This site poses a mixed chemical problem: oily side chains lie close to acidic ones, across a helical face and a neighbouring strand. A binder has to cover the greasy surface without burying carboxylates that have no polar partner.

The target is YukD, a WXG100 secretion system protein from Pseudobutyrivibrio xylanivorans: MKDKMIIEFCWGDSRQDIEVPRSLTCDELIYSLNEGIGLGLDVNNPDSFSFSCDIAKGEIRGEKSLEDVGLMDGAVVRLVE

The starting design is an antibody Fv: VH: QVQLVQSGAEVKKPGSSVKVSCKASGGTFSNYLISWVRQAPGQGLEWMGWIIPNNGRTNYAQKFQGRVIITADESSNTAYMELNSLKSEDTAVYYCAKQENEGFSGPFFYFFEPLDIWGQGTMVTVSS VL: DIVLTQTPLSLPVSLGDQASISCRSSQSLSYSFLDKLRHWYLQKPGQSPKLLIYKASNRFSGVPDRFSGSGSGTDFTLKISRVEAEDLGVYFCSQIGSKGRRTFGAGTKLELK

Structure prediction before any mutation:
């Protein structure tokens, strides 16, 4: 049984595969990437950025889990500023 | 059961260096993030830095930047903390502690996990 | 970095008393889930610190249910419903900050009156 997925995170000209829990919430992902990579995002101003993924069911934001928004192994998530 | 066993007590002169070891047993060392935390006599806990043993990445508290070097050797399941240019105020018990990094493919994901297992501590005394 | 202000610094009790220890973070929570960054440790006399409560309210393995954690915003609290002799020691709150850096409160010594 696999409780994690591997996604590709893209920011600027950079990209990195990351392994994340399927149950991680979208806001937890945003926080973790912002703090871990040092993206400089203003998480208190949600209109200043977004995370896009072509296969997602809606916005990658809020308390929904990554699995619930349709992310799966091989998903490409891109920071849009 | 996971245990962290540290090297023995050290007495050092000001200006010298100390290197404390922390050997893990009973678990999967590559799944750990190892932190070093010190406690001066009668004082609280002071976080010094962490290392991710499987890739060697480190992060140090600003206070110790430039004086501390944290390393790890996966082949021996051992982490090390070296503190240079010792002063009398560096007299303390130095602890290693771990967190799980299961599911890790970068350091930022594990920032939610607690320090669940601690070593026994290593007393370092800095005196003339 | 984050500053944690822990109160009281000394908490004298009788066995069976309820005890409450507060911790105030200099960093307010921007998301409700950020309480997962907050942990509590107990250091008994002569021992290493040990994990007690993790991710705000979860008891670590072997921790009795008389211990509970809670909090929101800048404040978080550890409560002991009935203090027992094995509970005596120094309690430290902790919060994880930027890049996995950790901060500890100054500690609360739980001791007999």

All structures and binding changes here are computational predictions, unconfirmed by measurement. Numbering runs sequentially along each chain. Binder residues are marked heavy or light, and unmarked residues belong to the target.

## Round 1: Strand and helix

Q: What follows from arginine in place of heavy Ser105, tyrosine in place of heavy Phe109 and alanine in place of light Tyr31? The serine hydrogen-bonds to the Glu19 backbone, the phenylalanine grazes target Ser32, and the tyrosine lies against Asp27 and Val43.

A: The set is predicted to be neutral, so the start remains the running best. Heavy Arg105 rests on Glu19, heavy Tyr109 makes a backbone hydrogen bond to target Ser32, and light Ala31 loses touch. Gains and losses may cancel.

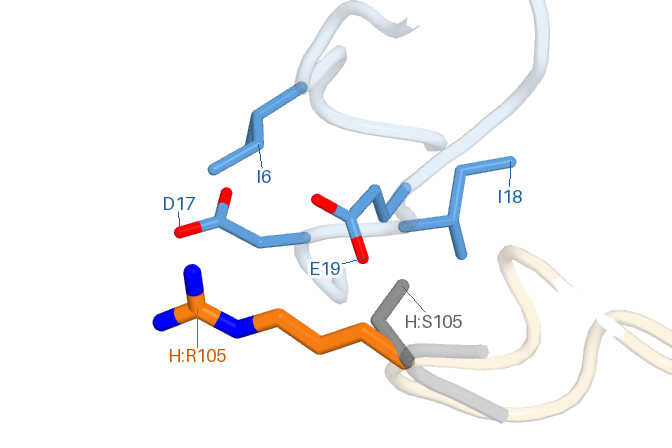
Arginine in place of heavy Ser105 near Ile18 and Glu19, with old side chains gray, new ones orange and target residues blue. Throughout, dashed lines are the polar contacts of just the one model drawn; the text counts only contacts that most of the models share.

## Round 2: Around Glu19

Q: What about tyrosines in place of heavy Gly103 and Phe104, arginine in place of heavy Ser105, and phenylalanine in place of light Leu37? The first two brush Glu19, the serine bonds to its backbone, and the leucine meets target Tyr31.

A: Predicted binding holds level, and nothing is kept. Heavy Tyr104 and Arg105 lean on Glu19 without a salt bridge, heavy Tyr103 finds no partner, and light Phe37 repeats the leucine's contact. Extra bulk seems to buy little.

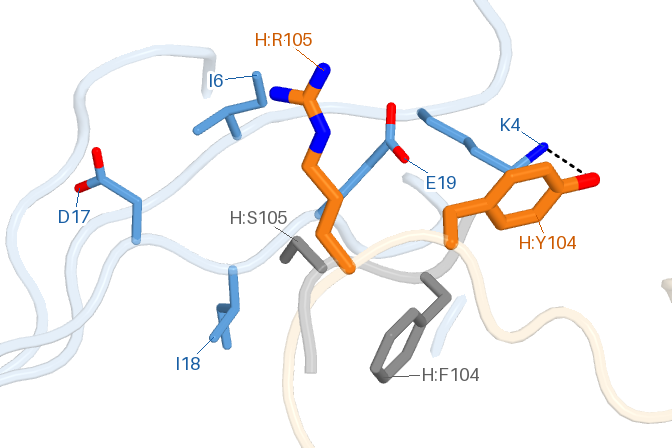
Tyrosine in place of heavy Phe104 and arginine in place of heavy Ser105, near Ile18 and Glu19.

## Round 3: Two phenylalanines

Q: Heavy Phe108 covers target Ile18, Ser32, Leu33 and Ile37, while light Phe33 covers target Asp27, Glu28 and Tyr31. How do histidine in place of the first and leucine in place of the second fare?

A: The prediction is about even, and the start stays. The histidine retains the oily partners and reaches Gln16, while the leucine retains its predecessor's contacts. Similar coverage probably explains the tie.

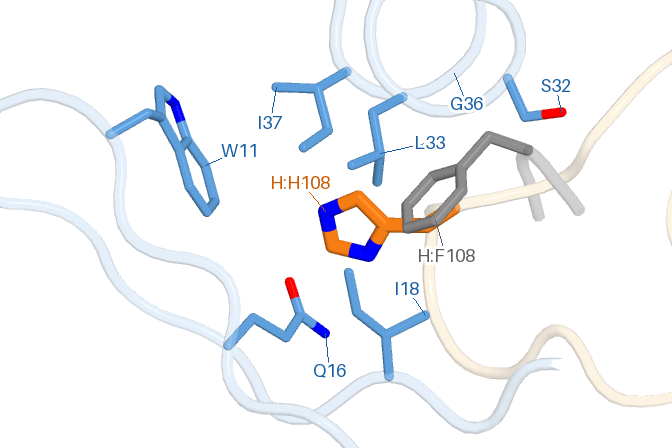
Histidine in place of heavy Phe108, among target Gln16, Ile18, Leu33 and Ile37.

## Round 4: The rim

Q: What comes of threonine in place of heavy Glu102, phenylalanine in place of heavy Gly103 and glycine in place of light Ser32? Both heavy residues skim Lys4, and the serine hydrogen-bonds to Glu63.

A: Predicted binding hardly moves, so these are dropped. Neither new heavy residue engages the target, and the Glu63 bond disappears. New light-chain backbone bonds to target Tyr31 and Glu35 may compensate.

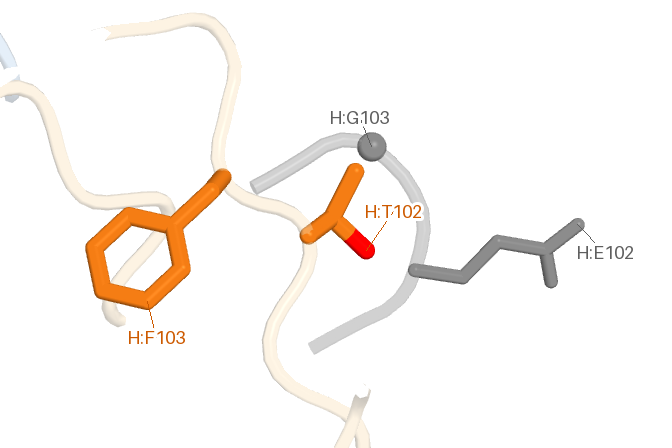
Phenylalanine in place of heavy Gly103 and threonine in place of heavy Glu102, with the old binder overlaid on the new pose and no target residue close enough to draw.

## Round 5: Along the loops

Q: How does the design take aspartate in place of heavy Gly103, alanine in place of heavy Ser105, isoleucine in place of heavy Phe109 and methionine in place of light Tyr31? Heavy Gly103 and Phe109 only graze the target, the serine bonds to Glu19, and the tyrosine touches Asp27 and Val43.

A: The predicted effect is neutral, leaving the start in place. None of the newcomers makes a firm contact, suggesting that the displaced interactions matter little in this pose.

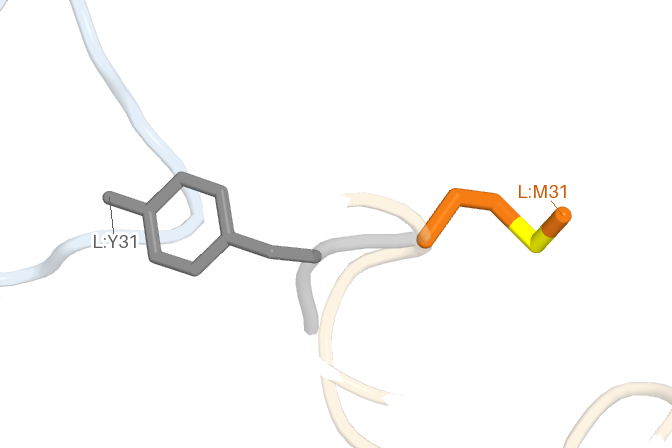
Methionine in place of light Tyr31, with the old binder overlaid on the new pose and no target residue within drawing range.

## Round 6: Moving charges

Q: What happens with asparagine in place of heavy Gln99, lysine in place of light Ser30, aspartate in place of light Ser98 and glycine in place of light Lys99? The glutamine has no steady contact, light Ser30 skims Val43 and Asn44, light Ser98 hydrogen-bonds to Glu35, and light Lys99 brushes it.

A: This is a better predicted binder and becomes the running best. Light Lys30 settles against Asn44, but the other newcomers make little or no contact. Elsewhere, heavy Ile52 meets Gly36, and heavy Asn55 and Arg57 bond to the backbones of Gly36 and Glu35. This grip by heavy CDR2 plausibly outweighs losses that include light Lys36's salt bridge to Glu28.

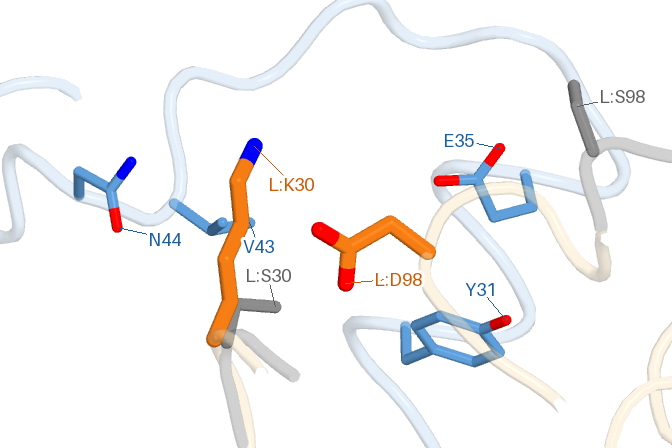
Lysine in place of light Ser30 and aspartate in place of light Ser98, with target Tyr31, Glu35, Val43 and Asn44.

## Round 7: A glycine and an isoleucine

Q: Heavy Gly106 has no steady partner, and light Ile96 only brushes target Tyr31. What do serine in place of the glycine and leucine in place of the isoleucine do?

A: They bring a large predicted gain, and both carry forward. Light Leu96 now packs against target Tyr31, while heavy Ser106 skims Ile18 and Glu19. Heavy Arg57 gains a salt bridge to Glu35, and heavy Phe109 reaches Pro21. Leucine's branching may suit the ring better and serine may steady the loop, but their contributions cannot be separated.

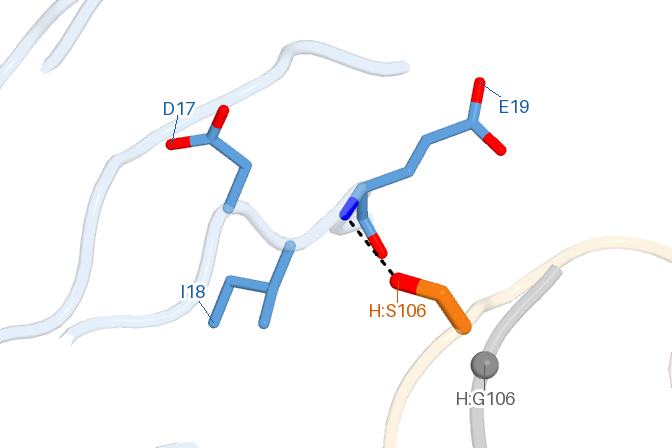
Serine in place of heavy Gly106, beside Asp17, Ile18 and Glu19.

## Round 8: Over the helix

Q: What results from leucine in place of heavy Phe112, asparagine in place of heavy Glu113 and serine in place of light Gly100? The phenylalanine covers target Glu28, Tyr31 and Ser32, the glutamate has no steady contact, and the glycine's backbone bonds to target Tyr31.

A: The trio comes out ahead in the prediction, giving a new running best. Light Ser100 keeps the backbone bond and adds a hydrogen bond to Glu35, which loses its salt bridge to heavy Arg57. Heavy Leu112 touches only Glu28, and heavy Phe109 reaches Leu33. The new hydroxyl may help, as may shedding a negative charge near an acidic target.

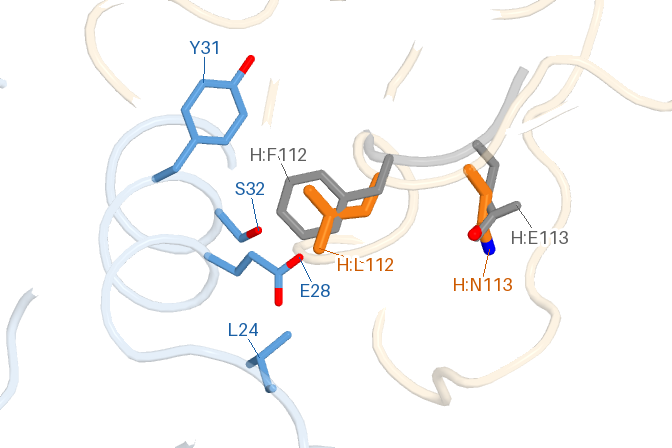
Leucine in place of heavy Phe112 and asparagine in place of heavy Glu113, with target Leu24, Glu28, Tyr31 and Ser32.

## Round 9: Near Glu35

Q: Heavy Ile52 sits on Gly36, and light Ser100 bonds to target Tyr31 and Glu35. What about histidine in place of the isoleucine and arginine in place of the serine?

A: The pair is predicted to be strongly deleterious and is discarded. The arginine forms a salt bridge with Glu35 but gives up the bond to target Tyr31. The histidine loses contact, and heavy Asn55 and Arg57 lose their bonds to Gly36 and Glu35. Charge pairing apparently cannot offset the disturbed fit.

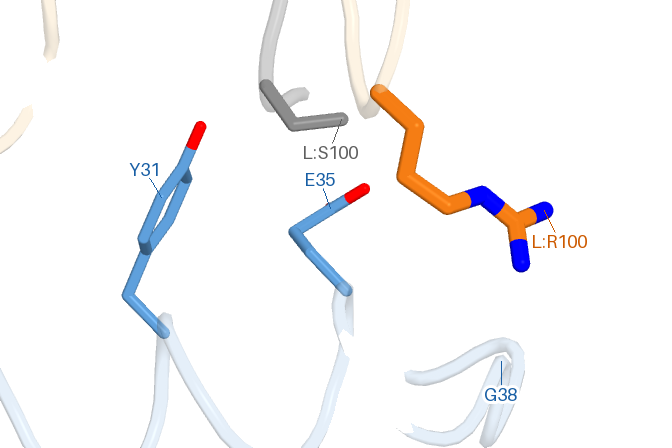
Arginine in place of light Ser100, near target Tyr31, Glu35 and Gly38.

## Round 10: Across both chains

Q: What follows from asparagine in place of heavy Arg57, serine in place of heavy Leu112, asparagine in place of light Phe33 and valine in place of light Ser100? The arginine and serine being replaced bond to Glu35, the leucine touches Glu28, and the phenylalanine covers target Asp27, Glu28 and Tyr31.

A: A far poorer predicted binder results, and it is set aside. Its pose is too uncertain to read contacts from, though removing packing and hydrogen-bonding groups together is a plausible cause.

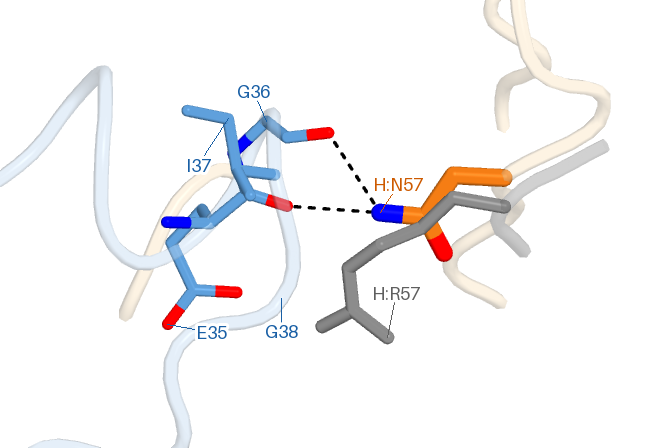
Asparagine in place of heavy Arg57, with Glu35, Gly36, Ile37 and Gly38.

## Round 11: The oily patch

Q: How do leucine in place of heavy Phe109, methionine in place of light Tyr31 and lysine in place of light Leu96 fare? Heavy Phe109 now spans target Ile18, Val20, Leu24, Leu29, Ser32 and Leu33. Both light residues touch target Tyr31, and light Tyr31 also meets Asp27 and Val43.

A: The predicted loss is large, and the running best stands. Heavy Leu109 reaches only Val20 and Leu24, and both light newcomers slip from target Tyr31. Heavy position 109 tolerated change while peripheral, but now probably needs its ring to fill the patch.

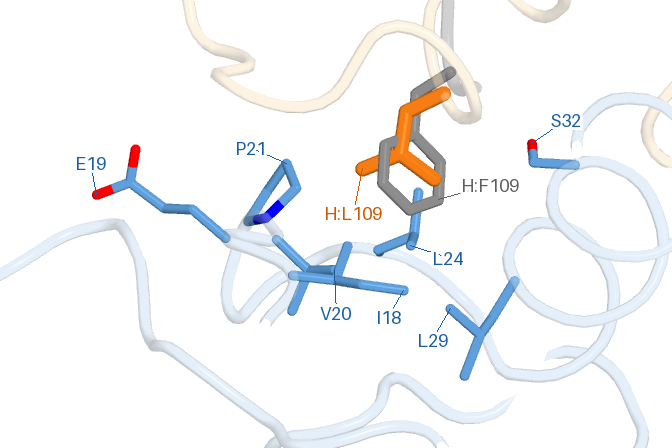
Leucine in place of heavy Phe109, among Ile18, Val20, Leu24 and Leu29.

## Round 12: Asp27 and Glu28

Q: Heavy Leu112 rests on Glu28, and light Tyr31 on target Asp27, Tyr31 and Val43. What comes of glycine in place of the leucine and methionine in place of the tyrosine?

A: The design falls far behind in the prediction and is dropped. Methionine keeps the same partners, but glycine touches nothing steadily, and heavy Phe108 leaves Gln16 and Leu33. A loosened heavy CDR3 is a possible cause, though methionine may share the blame.

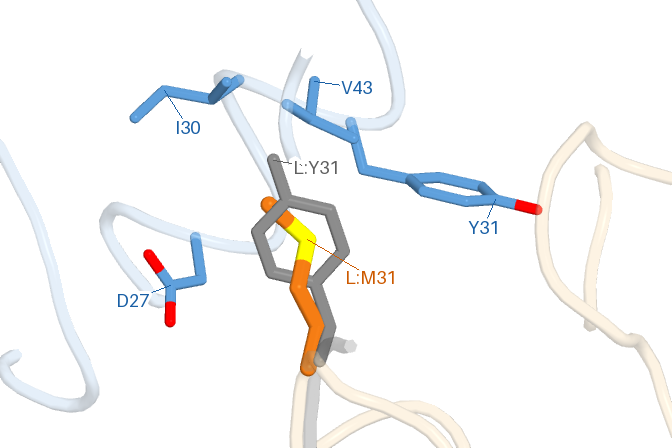
Methionine in place of light Tyr31, beside target Asp27, Ile30, Tyr31 and Val43.

## Round 13: Rings and a proline

Q: What about valine in place of heavy Phe109, with histidine, proline and tryptophan in place of light Tyr31, Ser32 and Phe33? The heavy ring fills the oily patch, the light rings meet target Asp27 and Tyr31, and the serine bonds to Glu63.

A: The predicted effect is sharply negative, so none survives. Tryptophan preserves its position's contacts, but valine retains only Val20, histidine only Val43, and proline nothing. An underfilled patch again looks likely to contribute.

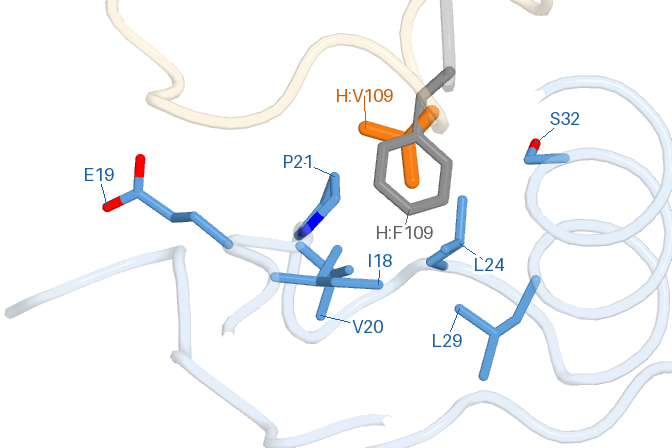
Valine in place of heavy Phe109, with Ile18, Val20, Leu24 and Leu29.

## Round 14: Two flanks

Q: Heavy Gly103 skims Lys4 and Pro21, and light Leu34 lies against target Tyr31. What do valine in place of the glycine and methionine in place of the leucine do?

A: They give a predicted loss and are not kept. Valine adds a backbone bond to Lys4 and methionine still meets target Tyr31, so the contacts leave this result unexplained.

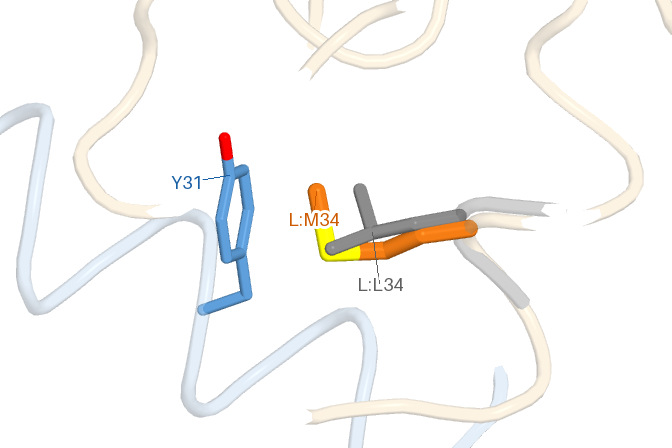
Methionine in place of light Leu34, next to target Tyr31.

## Round 15: Three separate loops

Q: What happens with tyrosine in place of heavy Arg57, asparagine in place of light Ser32 and glutamate in place of light Leu96? The arginine holds the Glu35 backbone and touches Gly38, the serine bonds to Glu63, and the leucine packs against target Tyr31.

A: This much poorer predicted binder leaves the running best unchanged. The pose shifts, all three positions largely disengage, and heavy Ile52 and Asn55 release Gly36. Losing the heavy CDR2 grip and adding acid near an acidic helix could both hurt.

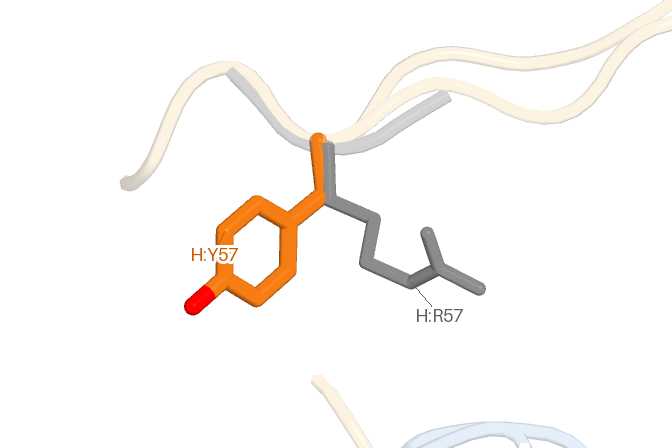
Tyrosine in place of heavy Arg57, with the old binder overlaid on the new pose and no target residue near enough to show.

## Round 16: Larger side chains

Q: How do leucine in place of heavy Ser106, phenylalanine in place of heavy Leu112 and lysine in place of light Gly99 fare? The old residues respectively graze Ile18, rest on Glu28, and skim target Tyr31 and Glu35.

A: They come out behind in the prediction and are dropped. Heavy Leu106 gains Ile18 and heavy Phe112 gains target Tyr31, while the lysine stays marginal. However, heavy Phe108 leaves Gln16 and Ile18, and heavy Phe109 leaves Leu33. The added bulk may displace these rings.

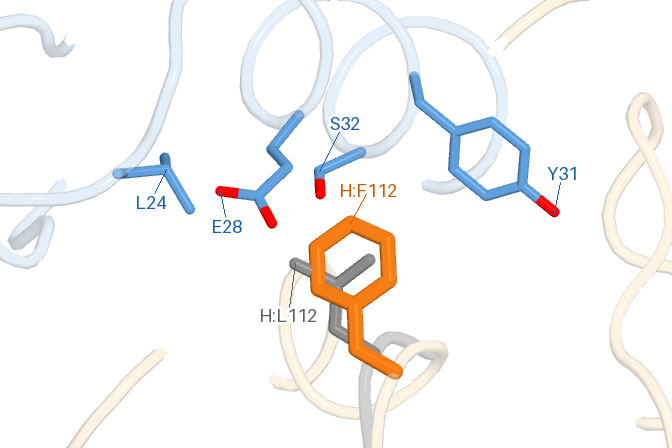
Phenylalanine in place of heavy Leu112, with target Leu24, Glu28, Tyr31 and Ser32.

## What the target wants

The overall best, combining the substitutions of rounds 6, 7 and 8, is a far better predicted binder than the start and has a confidently modelled interface: VH: QVQLVQSGAEVKKPGSSVKVSCKASGGTFSNYLISWVRQAPGQGLEWMGWIIPNNGRTNYAQKFQGRVIITADESSNTAYMELNSLKSEDTAVYYCAKNENEGFSSPFFYFLNPLDIWGQGTMVTVSS VL: DIVLTQTPLSLPVSLGDQASISCRSSQSLKYSFLDKLRHWYLQKPGQSPKLLIYKASNRFSGVPDRFSGSGSGTDFTLKISRVEAEDLGVYFCSQLGDGSRRTFGAGTKLELK

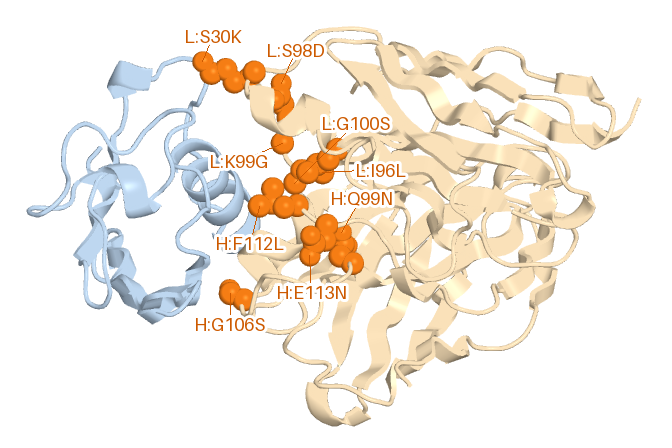
The final complex, with the target pale blue, the binder pale orange and side chains that differ from the start as orange spheres.

Substitutions always came in groups, so single-position preferences are inferences. The predictions favor rings at heavy 108 and 109 over the oily patch around Ile18, Val20, Leu24 and Leu33, with small heavy Ser106 and medium-sized heavy Leu112 nearby. They favor hydrophobic cover for target Tyr31, supplied by light Tyr31, Phe33, Leu34 and Leu96.

At the helix end, the favored arrangement is heavy Ile52 against Gly36, heavy Asn55 and Arg57 bonding to exposed backbone, and light Ser100 offering Glu35 a hydroxyl. Once these contacts form, the predictions argue against shrinking heavy 109, stripping heavy 112, charging light 96, or pursuing a salt bridge at the expense of the surrounding fit.